Design review of a minibinder against a BrnT family toxin

Target, a BrnT family toxin from Pseudomonadota: MSGGADTKLEWDQAKAETNEAKHGVSFERARASEFDTALIVEDDRADYGETRLVAIGLIGSRVHVIVYTERGDTCRVISLRKANRREIDIYVQSF

Starting binder, 76 residues: QEEEEEEESEEERIENAIILFFLMKKYFRRVRSKIKFRKMKRVLKRLYRFFKSTGNEDLAEEVERLIRRVEKMLEQ

Modelled complex:
Amino acid sequence: MSGGADTKLEWDQAKAETNEAKHGVSFERARASEFDTALIVEDDRADYGETRLVAIGLIGSRVHVIVYTERGDTCRVISLRKANRREIDIYVQSF
Amino acid sequence: QEEEEEEESEEERIENAIILFFLMKKYFRRVRSKIKFRKMKRVLKRLYRFFKSTGNEDLAEEVERLIRRVEKMLEQ
């Protein structure tokens, strides 16, 4: 994930609805993500058949956690939620 | 009484912004590279705009003071 204005986002609408019901956050909010300042790590704890990435970063003034995959210049959002206190601490420490 | 919307109130958004700012102040002393200072500055500018937009002028001034310290580190 290169991050920036040219990055395209997509998602499955049914997944977006499930995520919003569970976490209270619309996937549309991911369009405002500050990927340039995010901590991005590869989630390699399981073989998903494709690379999953976790970004801890700002949407507006609030730190969020985005799980996504990359396909070319497109990021497919899988989950999005607000970061908890420990994740905010990890985010700041990664500077 | 708050229902099960899970949306953060303005007060909760302010509280979380304060937590982020406090952590950045704490870790400022440990930052040793210009790349990291530049990242810090970008996040601090977001906080500044947020505190200004929510009427938190004292907090916005504190953020601005840290921005100036970061800018000084970037100059030297």
């Amino acid at each position: 994930m290169s991050g920036g204005a040219d990055t395209k986002l997509e998602w499955d609408q049914a997944k977006a609805e499930t995520n919003e019901a569970k976490h209270g956050v619309s996937f549309e909010r991911a369009r405002a993500s500050e990927f340039d300042t995010a901590l991005i790590v590869e989630d390699d704890r399981a073989d998903y058949g494709e690379t999953r990435l976790v970004a801890i970063g700002l949407i507006g003034s609030r730190v969020h956690v985005i799980v996504y995959t990359e396909r070319g210049d497109t990021c497919r959002v899988i989950s999005l939620r607000k970061a908890n206190r420990r994740e905010i601490d990890i985010y700041v420490q990664s500077f | 009484q708050e229902e099960e919307e899970e949306e953060e109130s303005e007060e909760e958004r302010i509280e979380n912004a304060i937590i982020l700012f406090f952590l950045m102040k704490k870790y400022f002393r440990r930052v040793r590279s210009k790349i990291k200072f530049r990242k810090m500055k970008r996040v601090l500018k977001r906080l500044y705009r947020f505190f200004k937009s929510t009427g938190n002028e004292d907090l916005a001034e504190e953020v601005e003071r840290l921005i100036r310290r970061v800018e000084k580190m970037l100059e030297q």

Helix 1 of the binder lies against target Ile88, Tyr91, Val92 and Phe95. Helix 2 also meets target Phe95, along with Thr37, Leu58 and the acidic Glu34 and Asp36, while an early binder loop reaches target Arg62 and Lys82. All structures and outcomes here are computed predictions about the interface, not measurements. Each design is made from the best one so far, called the parent. Residues belong to the binder unless assigned to the target.

1. E6G, R13E and R42K replace Glu6, which grazes target Lys82; Arg13, which has no steady partner; and Arg42, which meets target Asp36 and Thr37. Next to the parent, this design is predicted to bind better, and it becomes the new parent. Lys42 keeps the salt bridge to target Asp36, while Gly6 and Glu13 make no lasting contact. The contacts do not show which replacement helps.

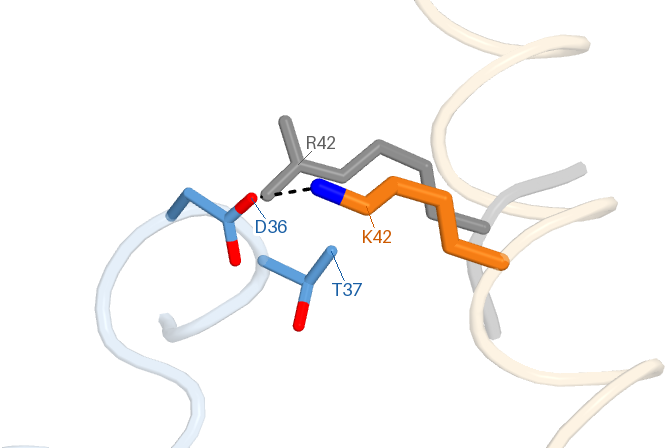
R42K beside target Asp36 and Thr37, with the old side chain gray, the new one orange and target residues blue. Dashes in these pictures mark polar contacts in a single prediction; the text counts only contacts that most of the models share.

2. I19L, L23Q and K42E alter Ile19, against target Arg85; Leu23, against target Ile88, Asp89 and Val92; and Lys42, paired with target Asp36. If you make these replacements, predicted binding drops sharply. Leu19 keeps its contact, and Gln23 hydrogen-bonds to target Asp89 but leaves target Ile88. Glu42 loses the salt bridge. Repulsion between acids is a plausible cause, though the polar Gln23 may contribute.

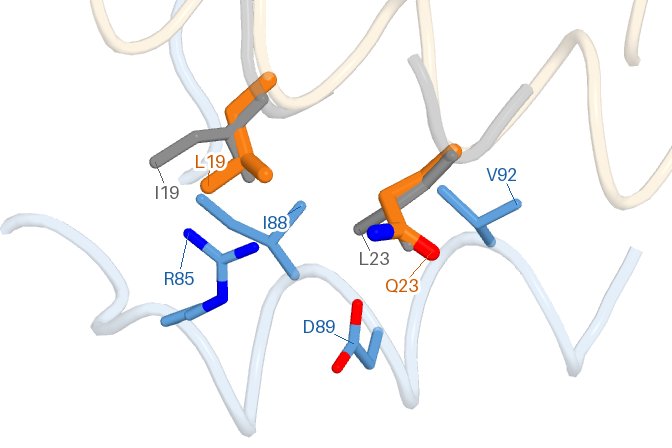
L23Q and I19L with target Arg85, Ile88, Asp89 and Val92.

3. L23M replaces the helix 1 leucine resting on target Ile88, Asp89 and Val92. Afterward, computed affinity is about the same, and the parent stays. Met23 keeps those neighbors and adds target Arg85, suggesting that another nonpolar side chain of similar size can do the job.

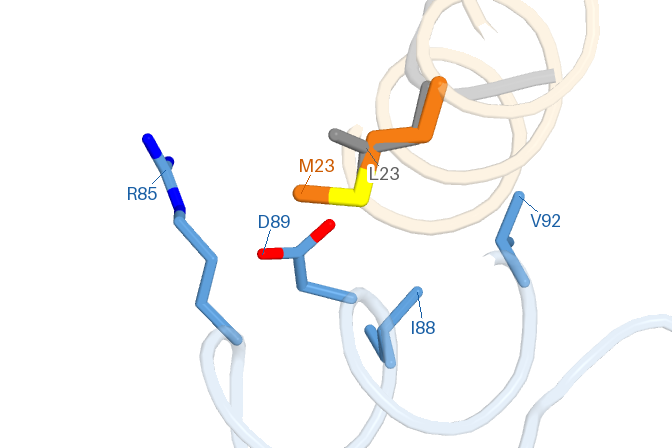
L23M with target Arg85, Ile88, Asp89 and Val92.

4. K39L replaces a helix 2 lysine lying against target Thr37. The computed verdict is a large loss in affinity. Leu39 still touches that threonine, although Tyr27 loses its hydrogen bond to target Gln93. The local contacts explain little, but the lysine's charge may complement the nearby target Asp36 even without a salt bridge.

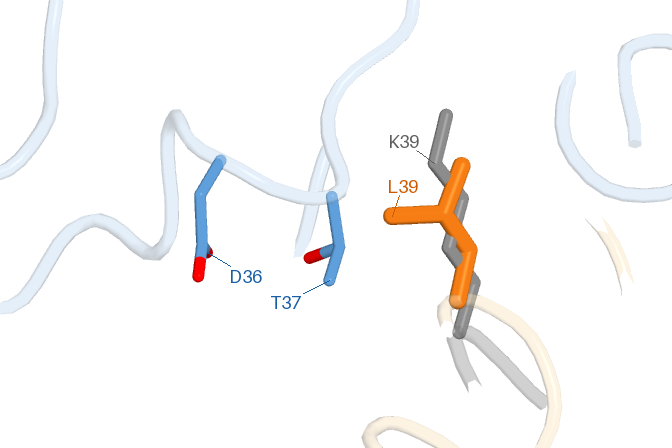
K39L near target Asp36 and Thr37.

5. K39R and V43H change Lys39, beside target Thr37, and Val43, seated on target Leu58 and Phe95. Swapped into the parent, they severely impair modelled binding. The binder cannot be placed reliably, so its new contacts are unknown. A larger, polar histidine may fit valine's hydrophobic seat poorly, but neither replacement is tested alone.

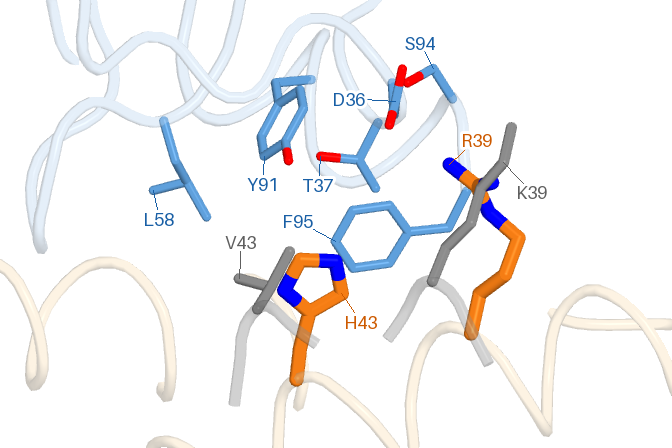
V43H and K39R with target Asp36, Thr37, Leu58, Tyr91, Ser94 and Phe95.

6. E8M, K42M and R46G replace residues that form salt bridges with target Arg62, Asp36 and Glu34, respectively. Compared with the parent, this design is predicted to bind far worse. No dependable bound arrangement emerges. Losing the charge pairs together is a likely reason, and glycine may also loosen helix 2.

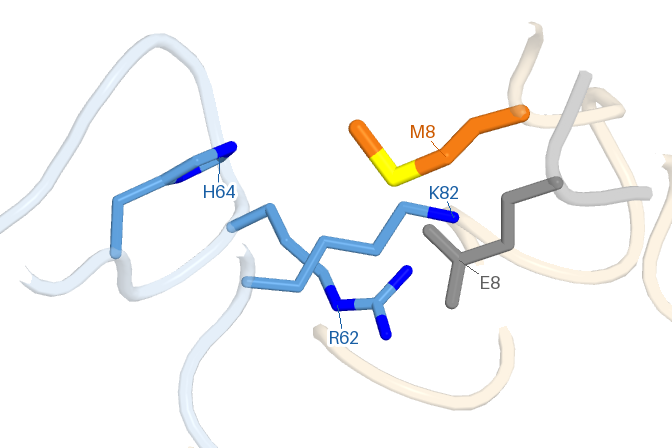
E8M with target Arg62, His64 and Lys82.

7. M24I replaces a helix 1 methionine touching target Val92 and Phe95. If you make this replacement, predicted binding goes up, and the design becomes the parent. Ile24 meets the same residues, while Tyr27 now reaches target Phe95 and shifts its hydrogen bond to the backbone of target Gln93. A less flexible, branched side chain may fit this hydrophobic patch more snugly.

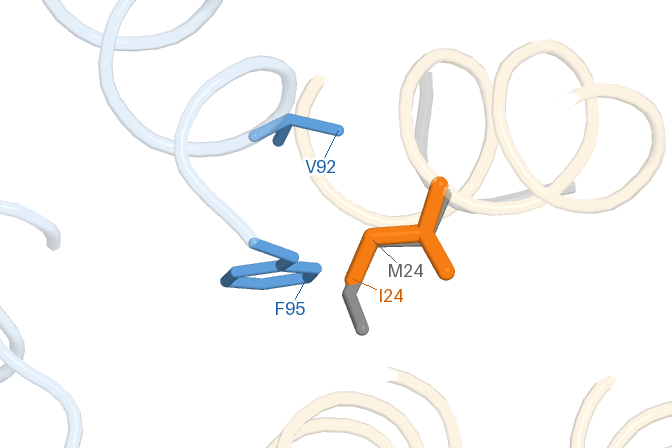
M24I against target Val92 and Phe95.

8. R46K, K52I and R69K replace Arg46, which pairs with target Glu34 and leans on target Leu58, and two residues outside the interface. Afterward, expected affinity is essentially unchanged, so the parent is kept. Lys46 loses the leucine contact but preserves the salt bridge, suggesting that either basic residue serves. Ile52 and Lys69 do not engage the target.

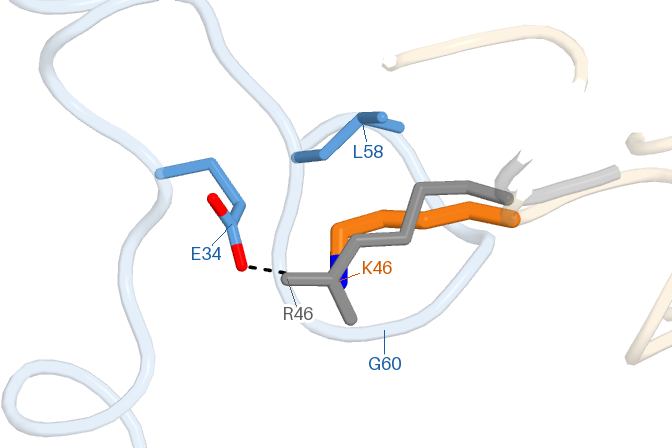
R46K with target Glu34, Leu58 and Gly60.

9. E7Q, E8P and F50P change Glu7, which skims target His23, Gly24 and Lys82; Glu8, against target Lys82; and Phe50, against target Ser61. The prediction reads as no real difference, and the parent stays. Gln7 and Pro8 lose touch with the target, Pro50 only brushes the serine, and Glu12 gains a salt bridge to target Arg62. The old contacts may matter little, or the new pairing may compensate.

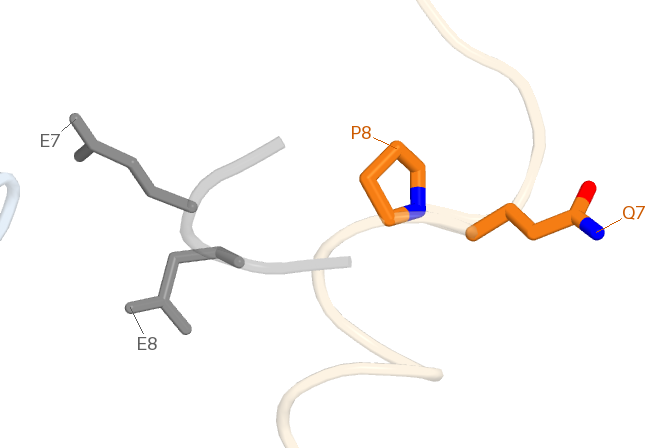
E8P and E7Q, with the old binder laid onto the new pose and no target residue close enough to draw.

10. E7G, M40V and K45R replace the lightly engaged Glu7; Met40, against target Phe95; and Lys45, which has no steady partner. Introduced into the parent, they weaken computed binding. Gly7 grazes target Lys82, Val40 still meets the phenylalanine, and Arg45 stays free. Tyr27 loses its bond to the backbone of target Gln93, and Val43 leaves target Thr37. The smaller Val40 or a more flexible loop could be responsible.

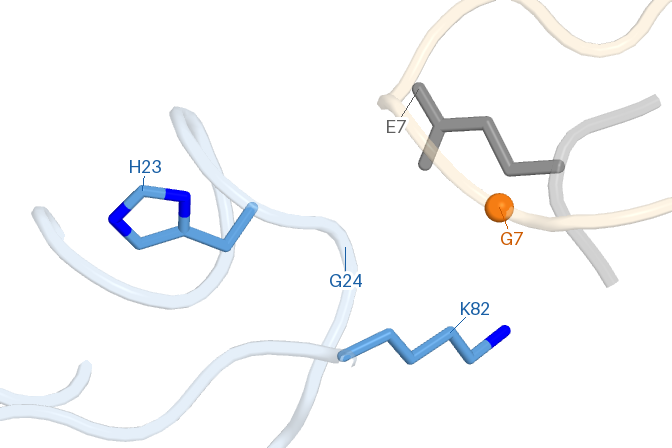
E7G near target His23, Gly24 and Lys82.

11. N16E and N56T change Asn16, beside target Arg62, and a loop residue off the interface. This design is predicted to bind about as well as the parent, which is retained. Glu16 forms a salt bridge with the arginine, but Glu8 leaves target Lys82 and Leu20 leaves target Ile88. These changes may offset one another.

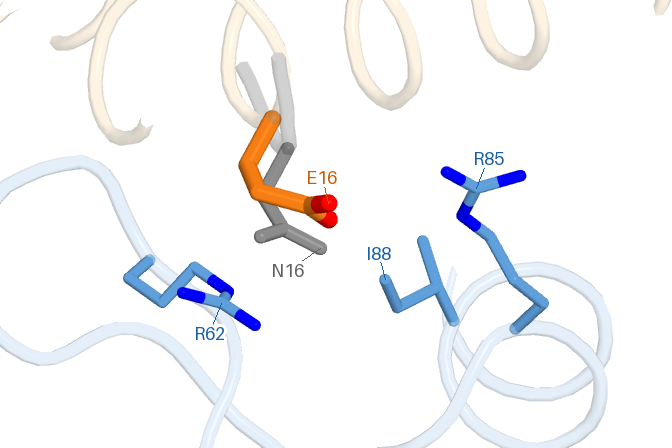
N16E with target Arg62, Arg85 and Ile88.

12. K42V and L47Q replace Lys42, paired with target Asp36, and Leu47, which just brushes target Ser61. If you make both, modelled binding falls steeply. Val42 still touches target Thr37 but cannot form the salt bridge, and Gln47 has no lasting contact. The missing charge fits designs 2 and 6, although a polar residue at 47 could also disturb the binder's own packing.

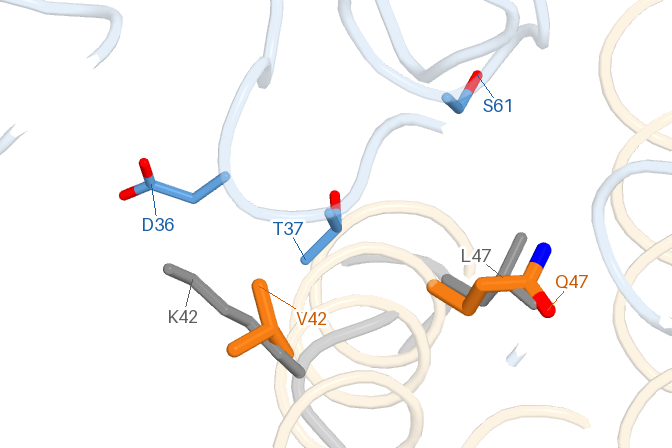
K42V and L47Q with target Asp36, Thr37 and Ser61.

13. Y27R and R46K change Tyr27, lying across target Val92, Gln93 and Phe95, and Arg46, paired with target Glu34. After these replacements, predicted affinity is higher, and both carry forward. Arg27 keeps the hydrogen bond to the backbone of target Gln93 and also bonds to that of target Phe95, a residue Val31 now touches. Lys46 keeps the salt bridge. Since R46K is part of the neutral design 8, Arg27 is the likelier contributor, perhaps because its long side chain brings donors to the target's terminal backbone oxygens.

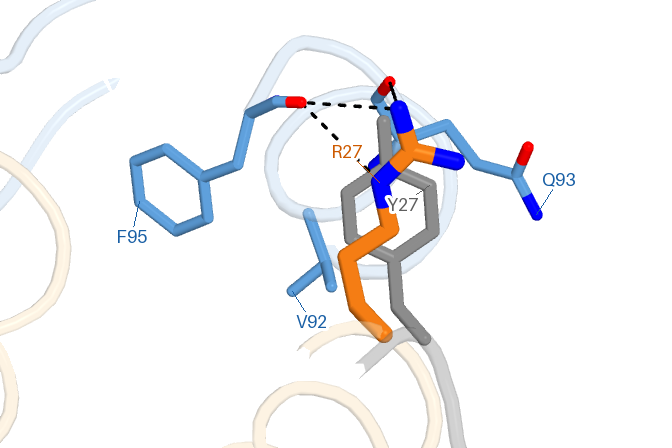
Y27R with target Val92, Gln93 and Phe95.

14. E7G and R27Y replace Glu7, which skims target Gly24 and Lys82, and Arg27, bonded to the target's backbone. The computed verdict is a loss in affinity. Gly7 makes no steady contact, Tyr27 lacks the backbone bonds, and both Tyr27 and Val31 fall short of target Phe95. This suggests a role for Arg27, though E7G also appears in the weaker design 10.

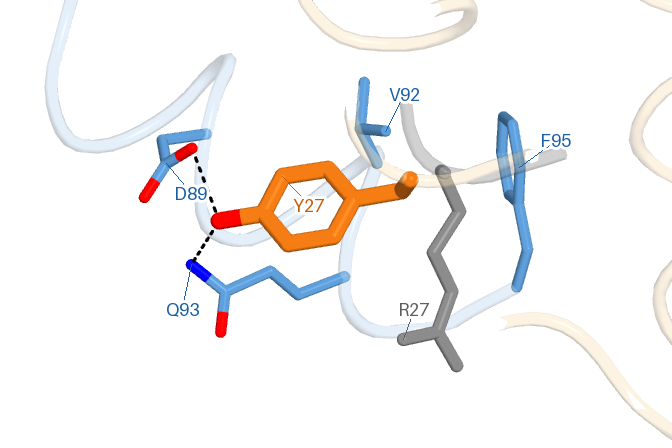
R27Y with target Asp89, Val92, Gln93 and Phe95.

15. R69K replaces a helix 3 arginine with no stable target contact. Swapped into the parent, it leaves predicted binding much as it is, and it is not kept. Lys69 is equally uninvolved, so little effect is expected from a replacement that preserves charge.

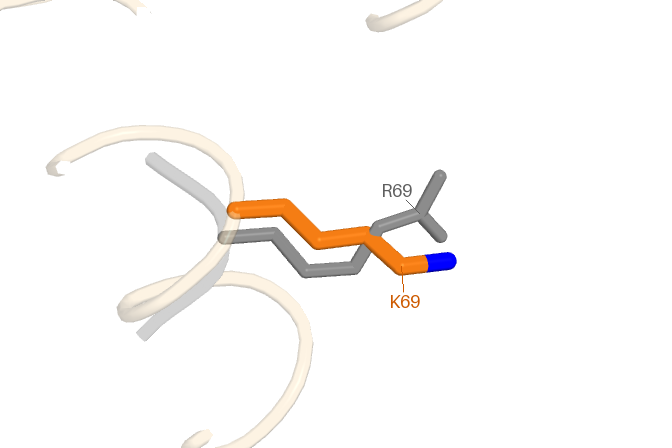
R69K, with no target residue close enough to draw.

16. E15R and I24L change Glu15, which has no steady partner, and Ile24, against target Val92 and Phe95. Next to the parent, this design is predicted to bind better, and it takes over. Leu24 keeps the same neighbors, and Arg15 stays free. Elsewhere, Glu13 now forms salt bridges with target Arg62 and Lys82, and Asn16 hydrogen-bonds to that arginine. Helix 1 may settle more favorably, but neither replacement can take the credit alone.

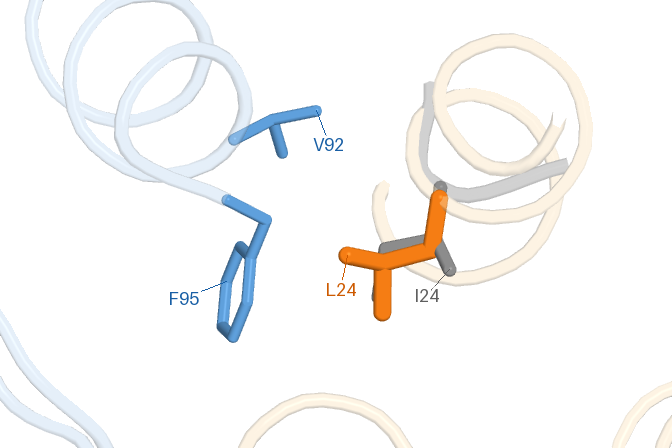
I24L against target Val92 and Phe95.

17. R27Y and K42R replace Arg27, bonded to the backbone of target Gln93 and Phe95, and Lys42, paired with target Asp36. If you make these replacements, expected binding goes far down. Arg42 keeps the salt bridge, but Tyr27 touches only target Val92. Val31 leaves target Phe95, and Lys36 loses its bond to the backbone of target Ser94. As in design 14, a looser hold on the target's end is a likely cause, though K42R may add to it.

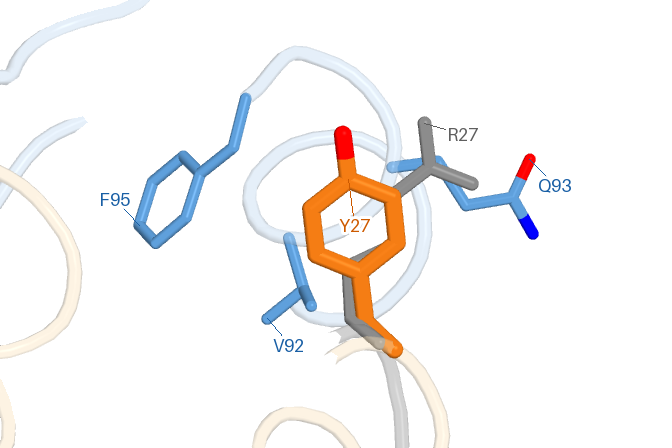
R27Y with target Val92, Gln93 and Phe95.

Design 16 is the best overall and is predicted to bind far better than the start. It carries E6G, R13E, E15R, M24L, Y27R, R42K and R46K.

Final binder: QEEEEGEESEEEEIRNAIILFFLLKKRFRRVRSKIKFRKMKKVLKKLYRFFKSTGNEDLAEEVERLIRRVEKMLEQ

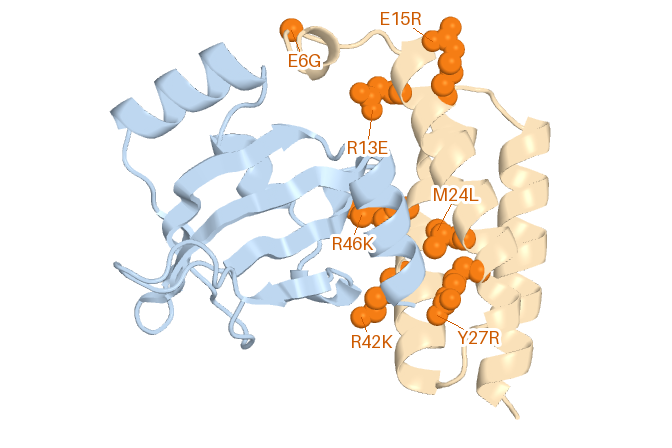
The final complex, with the target pale blue, the binder pale orange and side chains that differ from the start as orange spheres.

The predictions favor a hydrophobic center with complementary charges around it. Leu20, Leu23, Leu24, Met40 and Val43 cover target Leu58, Val63, Tyr91, Val92 and Phe95. Position 23 accepts leucine or methionine. At 24, isoleucine improves on methionine, and the best design has leucine. At 27, the favored residue appears to be arginine, which hydrogen-bonds to the target's terminal backbone, as does Lys36.

On helix 2, the predictions favor lysine at 39 and 42 near target Asp36, and either lysine or arginine at 46 for target Glu34. On helix 1, the acidic Glu13 and polar Asn16 serve the basic patch of target Arg62 and Lys82, while position 8 and position 69 look more forgiving. The clearest replacement to avoid is leucine at 39. Neutral or acidic residues at 42, glutamine at 23, histidine at 43 and glycine at 46 also accompany large predicted losses, though always alongside other replacements.